Mutations in a nanobody designed against an actinomycete general stress protein

The target is the general stress protein FMN-binding split barrel domain-containing protein from Actinomycetes.

Target sequence: MDKHTTPAEHAANLDDLIKGQRFVMFTTRDADGALTSRPMTIAEREESVFRFITQGDNDVSTQSDGQQVNLSLMDGSAYVSMSGTGRVERDTAKKRELWNRIQEAYAGDAEDPANVILEVNVNTAEYWDGGSQVATLIGLAKAAVTGERPDQGEHGTVQL

Starting nanobody (VHH), numbered sequentially along the chain: QLQLVESGGGLVQAGGSLRLSCTASGRTFAMGWFRQGPGKEREFVASILVILDLTYYADSVKGRFTISRDNAKNTLYLQMNSLKSEDTAVYYCAKVTYLGVTSGGEITVEADVWGKGTRVTVSS

The two are predicted to dock like this:
């Protein structure tokens, strides 16, 4: 793909992907209890259920099945965090139905048993308009430089 | 300065339908509809986030109301079907600054810019 793509064409292709698709940071807990995250493309959303196409033997699948997971995204100044329970769906008939609905060029082969549907049933969500967060961070930095106390309700220090 | 203008309110028979519109003067990432009935506090109705077009509804309107938006026109819509007398209120469009949803389905919403409202009256 990239072998024959100029920098300008590469940038335009990436922009089209971002506009037409949504990526989330998908967070799971590994066997050592550490939280790890990776980007995942949302294949489909039906109300509170998010579906992803992935391989059943990878870390995100094995760490999600029956487990709490988190999906997060930022876009401009907006932030979303969603938590729910993951479930790995391996049924071929259900995979065919999803593949037919989404028509994704890179979805892989629904008949390949290595490909699974990873479902997340979201039950909690938070959204922030982060415009005020930038002003808050600037305010904390100003207080540290000038020796003035931050406004009441701000208790952290800025680490740079 | 963001400005929000609602329209589409009016008198409608119970069981009927009405579509509200809200035109925004600038870009927004999350918008919502709120309403205030006679002698009641303002309450949340529905919200839509630009991120993923996520929608959230108060239990009292779920299944009957549909929130949507048209990015090209900076316009938010509320399609209200199967209207009941309890839906009688002044409906406000607002810019949402926070939304939280608990596992029990409780929704907490905060907003900082409000429209002037449009009146909806549902007659029996």
């Amino acid at each position: 793909m990239d072998k024959h793509t100029t920098p300008a064409e590469h940038a335009a292709n990436l922009d089209d992907l971002i506009k037409g698709q949504r990526f989330v940071m998908f967070t799971t807990r590994d066997a050592d209890g550490a939280l790890t995250s990776r980007p995942m493309t949302i294949a489909e959303r039906e109300e509170s259920v998010f579906r992803f196409i992935t391989q059943g033997d990878n870390d995100v699948s094995t760490q999600s099945d029956g487990q709490q997971v988190n999906l997060s995204l930022m876009d401009g100044s907006a932030y979303v965090s969603m938590s729910g329970t993951g479930r790995v769906e391996r049924d071929t008939a259900k995979k065919r139905e999803l593949w037919n609905r989404i028509q994704e060029a890179y979805a892989g082969d629904a008949e390949d048993p290595a490909n699974v549907i990873l479902e997340v049933n979201v039950n909690t969500a938070e959204y922030w308009d982060g415009g005020s967060q930038v002003a808050t961070l600037i305010g904390l930095a100003k207080a540290a430089v000038t020796g003035e106390r931050p406004d009441q309700g701000e208790h952290g220090t800025v680490q740079l | 300065q963001l400005q929000l203008v609602e329209s589409g309110g009016g008198l409608v028979q119970a069981g009927g339908s009405l579509r509200l519109s809200c035109t925004a003067s600038g870009r927004t990432f999350a918008m919502g509809w709120f309403r205030q009935g006679p002698g009641k506090e303002r309450e949340f109705v529905a919200s839509i986030l630009v991120i993923l077009d996520l929608t959230y509804y108060a239990d009292s309107v779920k299944g009957r109301f549909t929130i949507s938006r048209d990015n090209a026109k900076n316009t938010l819509y509320l399609q209200m079907n199967s209207l009941k007398s309890e839906d009688t209120a002044v409906y406000y469009c607002a810019k949402v600054t926070y939304l939280g949803v608990t596992s029990g389905g409780e929704i907490t919403v905060e907003a900082d810019v409000w429209g002037k409202g449009t009146r909806v009256t549902v007659s029996s």

All structures here are predictions, and the binding outcomes are computed from them rather than measured.

1. K95->D with V101->A makes the starting nanobody far less likely to bind, by the model. Originally, binder K95 forms a salt bridge with target D129, and binder V101 shares a backbone hydrogen bond with target A125. The candidate cannot be placed reliably. An aspartate facing D129 could be repelled, although the mutations are not tested separately. The starting design remains the current lead.

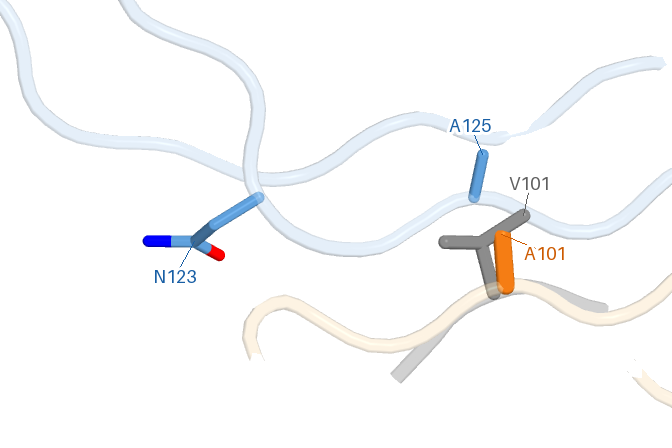
V101->A is overlaid on the earlier pose near target N123 and A125, with the old side chain gray, the new one orange and target residues blue. Here and below, any dashes link polar atoms that lie close in one sampled model; a bond that most other predictions lack is treated as absent in the text.

2. L52->V is expected to enhance affinity greatly and becomes the current lead. Leucine lies against target R22, I42, F50 and L73, whereas valine settles on F50, L73 and M82. Elsewhere, binder R27 gains a salt bridge to target D75, binder F29 gains packing on target D75 and Y127, and binder S103 loses its hold on target N123. The shorter side chain probably fits this hydrophobic patch better, letting neighbouring residues approach the target.

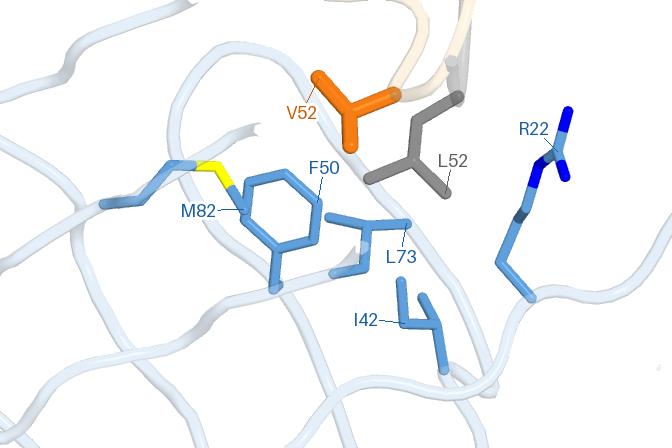
L52->V is shown among target R22, I42, F50, L73 and M82.

3. G100->M is computed to be unfavorable and is dropped. Glycine only grazes target A125 and E126, while methionine rests against E126. Binder V101 also gains packing on target A125, and binder S103 recovers its backbone hydrogen bond and packing with target N123. These gains do not explain the result, though glycine's flexibility may matter.

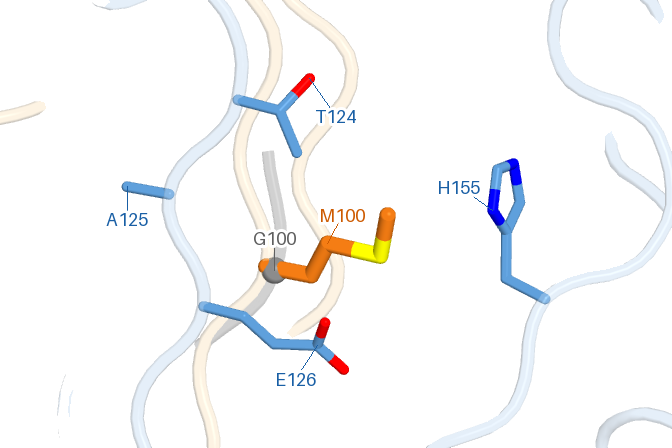
G100->M is overlaid on the new pose beside target T124, A125, E126 and H155.

4. L99->I gives a much poorer predicted binder, so the current lead stands. The backbone hydrogen bond to target Y127 persists, and isoleucine adds packing on that residue. The pose shifts, bringing binder L49 onto target V80 and binder I51 onto target R22, while binder V96 leaves target Y127. Branching next to the backbone may disturb the seating of this segment.

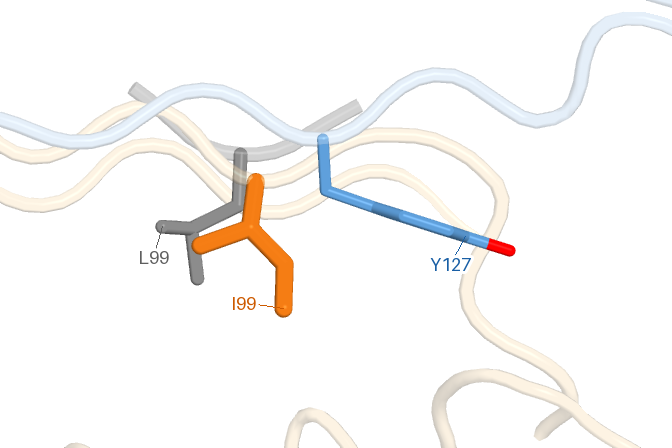
L99->I is shown next to target Y127.

5. K95->D with V101->L is expected to hurt severely, and neither is kept. The current lead links binder K95 to target D129 by a salt bridge and binder V101 to target A125 through the backbone, but the candidate has no dependable pose. The charge reversal shared with the first candidate is the likelier cause, though it is again not isolated.

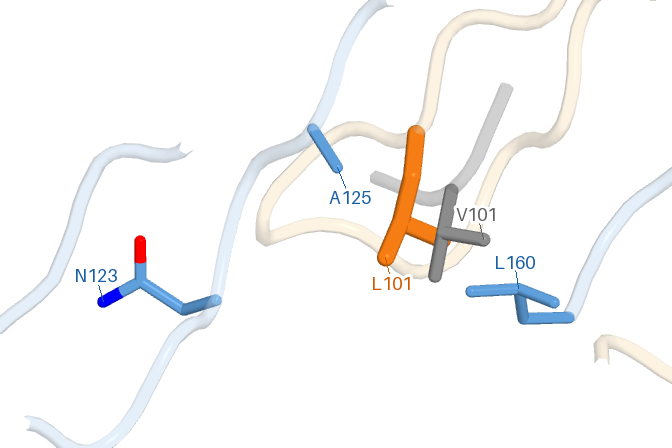
V101->L appears with target N123, A125 and L160.

6. L99->Y with G100->N is computed to be strongly unfavorable and is set aside. Tyrosine retains the backbone hydrogen bond to target Y127 and adds packing there. Asparagine contacts and hydrogen-bonds to target E126, which glycine scarcely reaches. The contacts offer no clear explanation, but added packing at these positions again brings no predicted benefit.

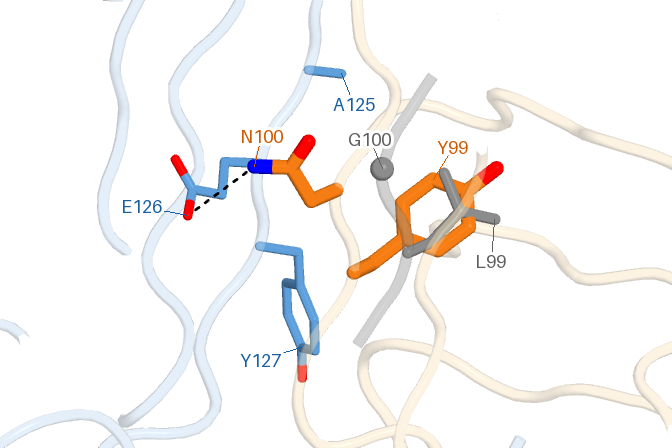
L99->Y and G100->N are shown alongside target A125, E126 and Y127.

7. D53->G with S103->A is expected to help, and both enter the current lead. Binder position 53 gives up its salt bridge and packing with target R45 but keeps its backbone hydrogen bond to it. Alanine at 103, like serine, only brushes target N123 and T124. The salt bridge thus appears dispensable. Glycine may relax the loop, but neither mutation can be credited alone.

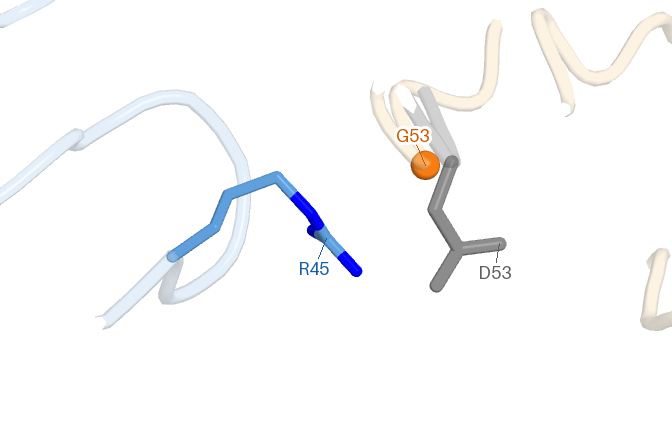
D53->G is shown beside target R45.

8. K95->N is expected to reduce affinity sharply and is not retained. Asparagine is shorter than lysine and lacks the charge for the salt bridge to target D129, and no reliable binding pose emerges. This single mutation shows that the model depends on the lysine in the current lead, probably for that charge pairing.

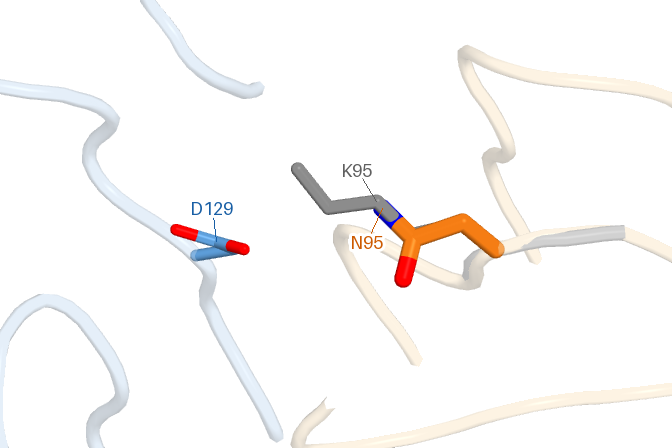
K95->N is overlaid on the earlier pose near target D129.

9. With F29->K and L99->Y, the nanobody is far less likely to bind, by the model, and the current lead is unchanged. Beforehand, binder F29 rests on target D75, A78 and Y127, and binder L99 bonds to the backbone of target Y127. The new contacts are too uncertain to describe. Losing the aromatic ring may be costly, but L99->Y also features in an earlier unfavorable pair.

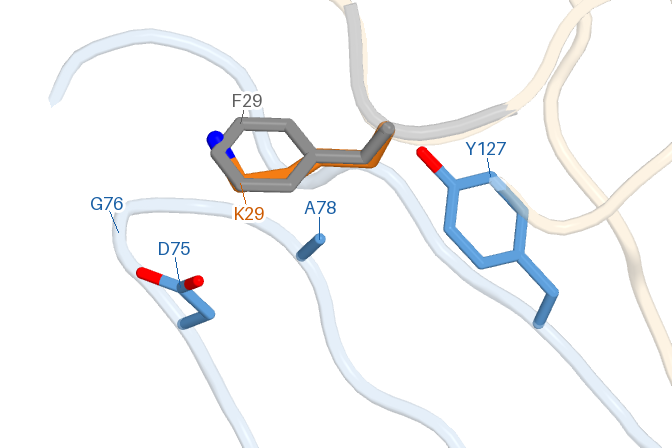
F29->K is overlaid on the earlier pose by target D75, G76, A78 and Y127.

10. L54->F with T97->I yields a much poorer predicted binder and is discarded. Phenylalanine keeps leucine's contacts with target F50 and M82 and extends to R45, S48 and V122. Isoleucine preserves threonine's backbone hydrogen bond and packing with target D129. The ring may crowd its site, or a nonpolar neighbour may suit D129 poorly, but the contacts do not settle the cause.

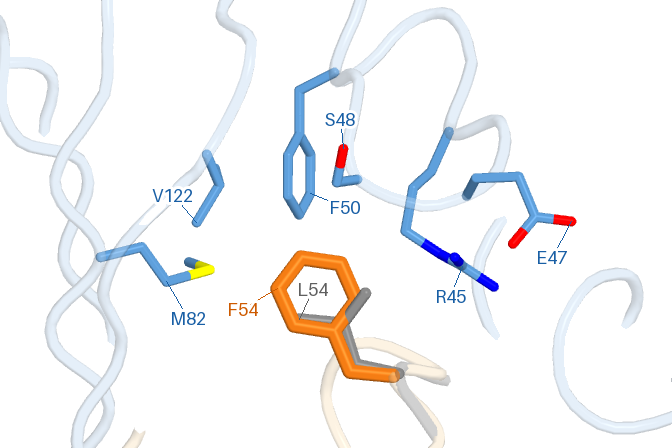
L54->F is overlaid on the new pose among target R45, S48, F50, M82 and V122.

11. V101->L with A103->Y is expected to hurt, so neither is carried forward. Leucine keeps the backbone hydrogen bond to target A125 and adds packing there. Where alanine makes little contact, tyrosine lies against target S48 and N123 and bonds backbone to backbone with N123. Binder T102 also meets target T124. These added contacts leave the decline unexplained.

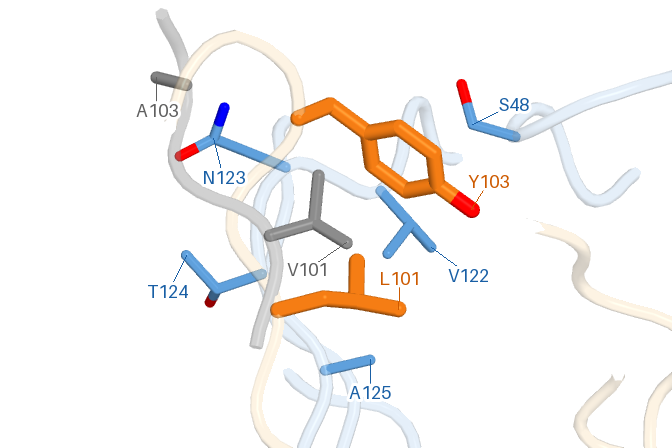
V101->L and A103->Y appear with target S48, V122, N123, T124 and A125.

12. V52->L with T97->S is computed to be highly unfavorable, leaving the current lead in place. Leucine retains valine's backbone hydrogen bond to target R45 and its packing on F50, L73 and M82. Serine keeps the backbone bond to target D129 but loses the packing. As the pose shifts, binder I51 leaves target V80 and binder L54 leaves target M82. This fits the earlier preference for valine at 52, although serine may contribute.

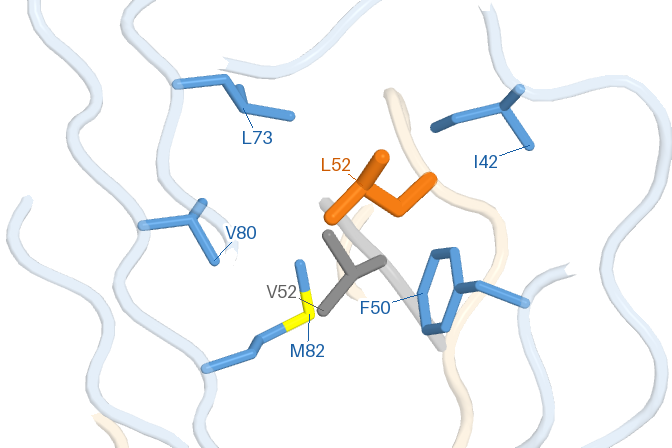
V52->L is shown among target I42, F50, L73, V80 and M82.

13. V96->L leaves predicted binding essentially unchanged and is not adopted. Valine sits against target Y127, whereas leucine hardly reaches it in a shifted pose. That particular contact may contribute little, or the shift may compensate for it.

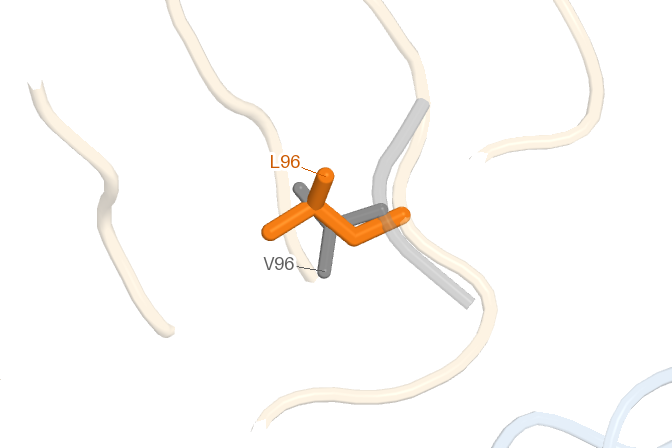
V96->L is overlaid on the new pose, with no target residue close enough to draw.

14. I51->Y with K95->H is expected to reduce affinity greatly, and both are dropped. In the current lead, binder I51 nestles against target L73, D75 and V80, with a backbone hydrogen bond to target R22, while binder K95 pairs with target D129. The candidate has no trustworthy placement. A mostly neutral histidine could account for this, given the result for asparagine, so the tyrosine's effect is unknown.

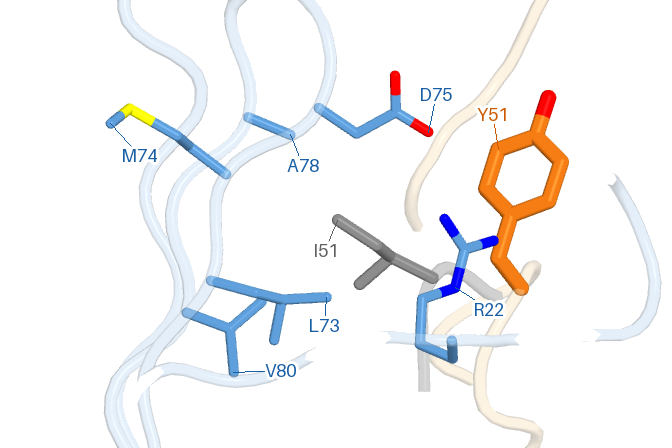
I51->Y is overlaid on the earlier pose near target R22, L73, D75 and V80.

15. A30->P with L54->S produces a far poorer predicted binder and is not kept. The original alanine touches target Y127, and the leucine covers target F50 and M82. The model finds no convincing pose after the change. Proline may distort the backbone and serine may leave the hydrophobic patch uncovered, but their effects cannot be separated.

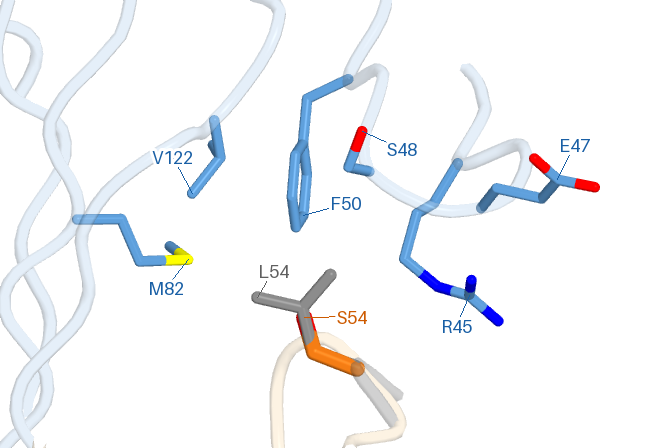
L54->S is overlaid on the earlier pose near target R45, S48, F50 and M82.

16. F29->Y with V50->I makes the nanobody more likely to bind, by the model, and becomes the current lead. Tyrosine lies on target D75, A78 and Y127 just as phenylalanine does, and neither residue at binder position 50 makes lasting contact with the target. The pose shifts, perhaps through the added hydroxyl or altered packing within the nanobody. The contacts do not reveal which mutation helps.

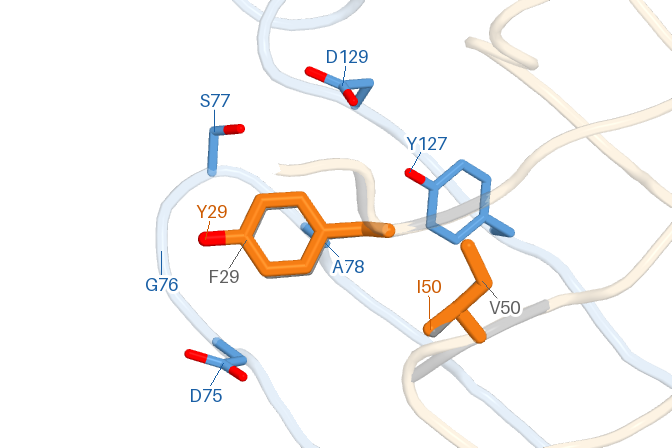
F29->Y and V50->I are overlaid on the new pose, with target D75, A78, Y127 and D129 drawn.

The best design overall carries F29->Y, V50->I, L52->V, D53->G and S103->A, and is a far better predicted binder than the start, with a confidently modelled interface.

Its sequence is: QLQLVESGGGLVQAGGSLRLSCTASGRTYAMGWFRQGPGKEREFVASILIIVGLTYYADSVKGRFTISRDNAKNTLYLQMNSLKSEDTAVYYCAKVTYLGVTAGGEITVEADVWGKGTRVTVSS

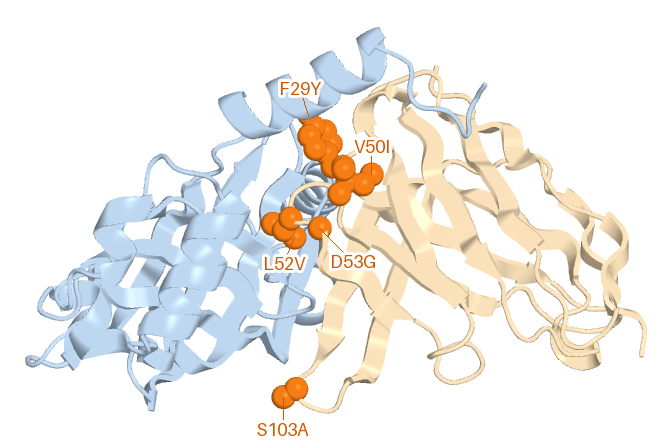
The whole final complex shows the target in pale blue and the binder in pale orange, with side chains that differ from the start as orange spheres.

Against this target, the predictions favor compact aliphatic side chains on the hydrophobic patch formed by target F50, L73, V80 and M82. Binder I51, V52 and L54 provide these, and valine over leucine at 52 is the only gain traced to a single mutation. The same loop hydrogen-bonds through its backbone to target R22 and R45 and appears to need no acid at 53. Nearby, an aromatic residue at binder position 29 lies on target D75, A78 and Y127, binder R27 pairs with target D75, and binder A30, L49 and V96 also meet target Y127.

The predictions also favor preserving the backbone pairing of binder T97, L99 and V101 with target D129, Y127 and A125, with binder Y98 against target E126 and W128. Lysine is the preferred residue at binder position 95, since every candidate replacing it loses a reliable pose, although its salt bridge is not among the final design's contacts. The model disfavors isoleucine at binder position 99 and methionine at 100. On the weaker evidence of paired mutations, it also disfavors lysine at 29, proline at 30, replacing L54 or T97, and larger side chains at 99 to 101 and 103, even where they add contacts.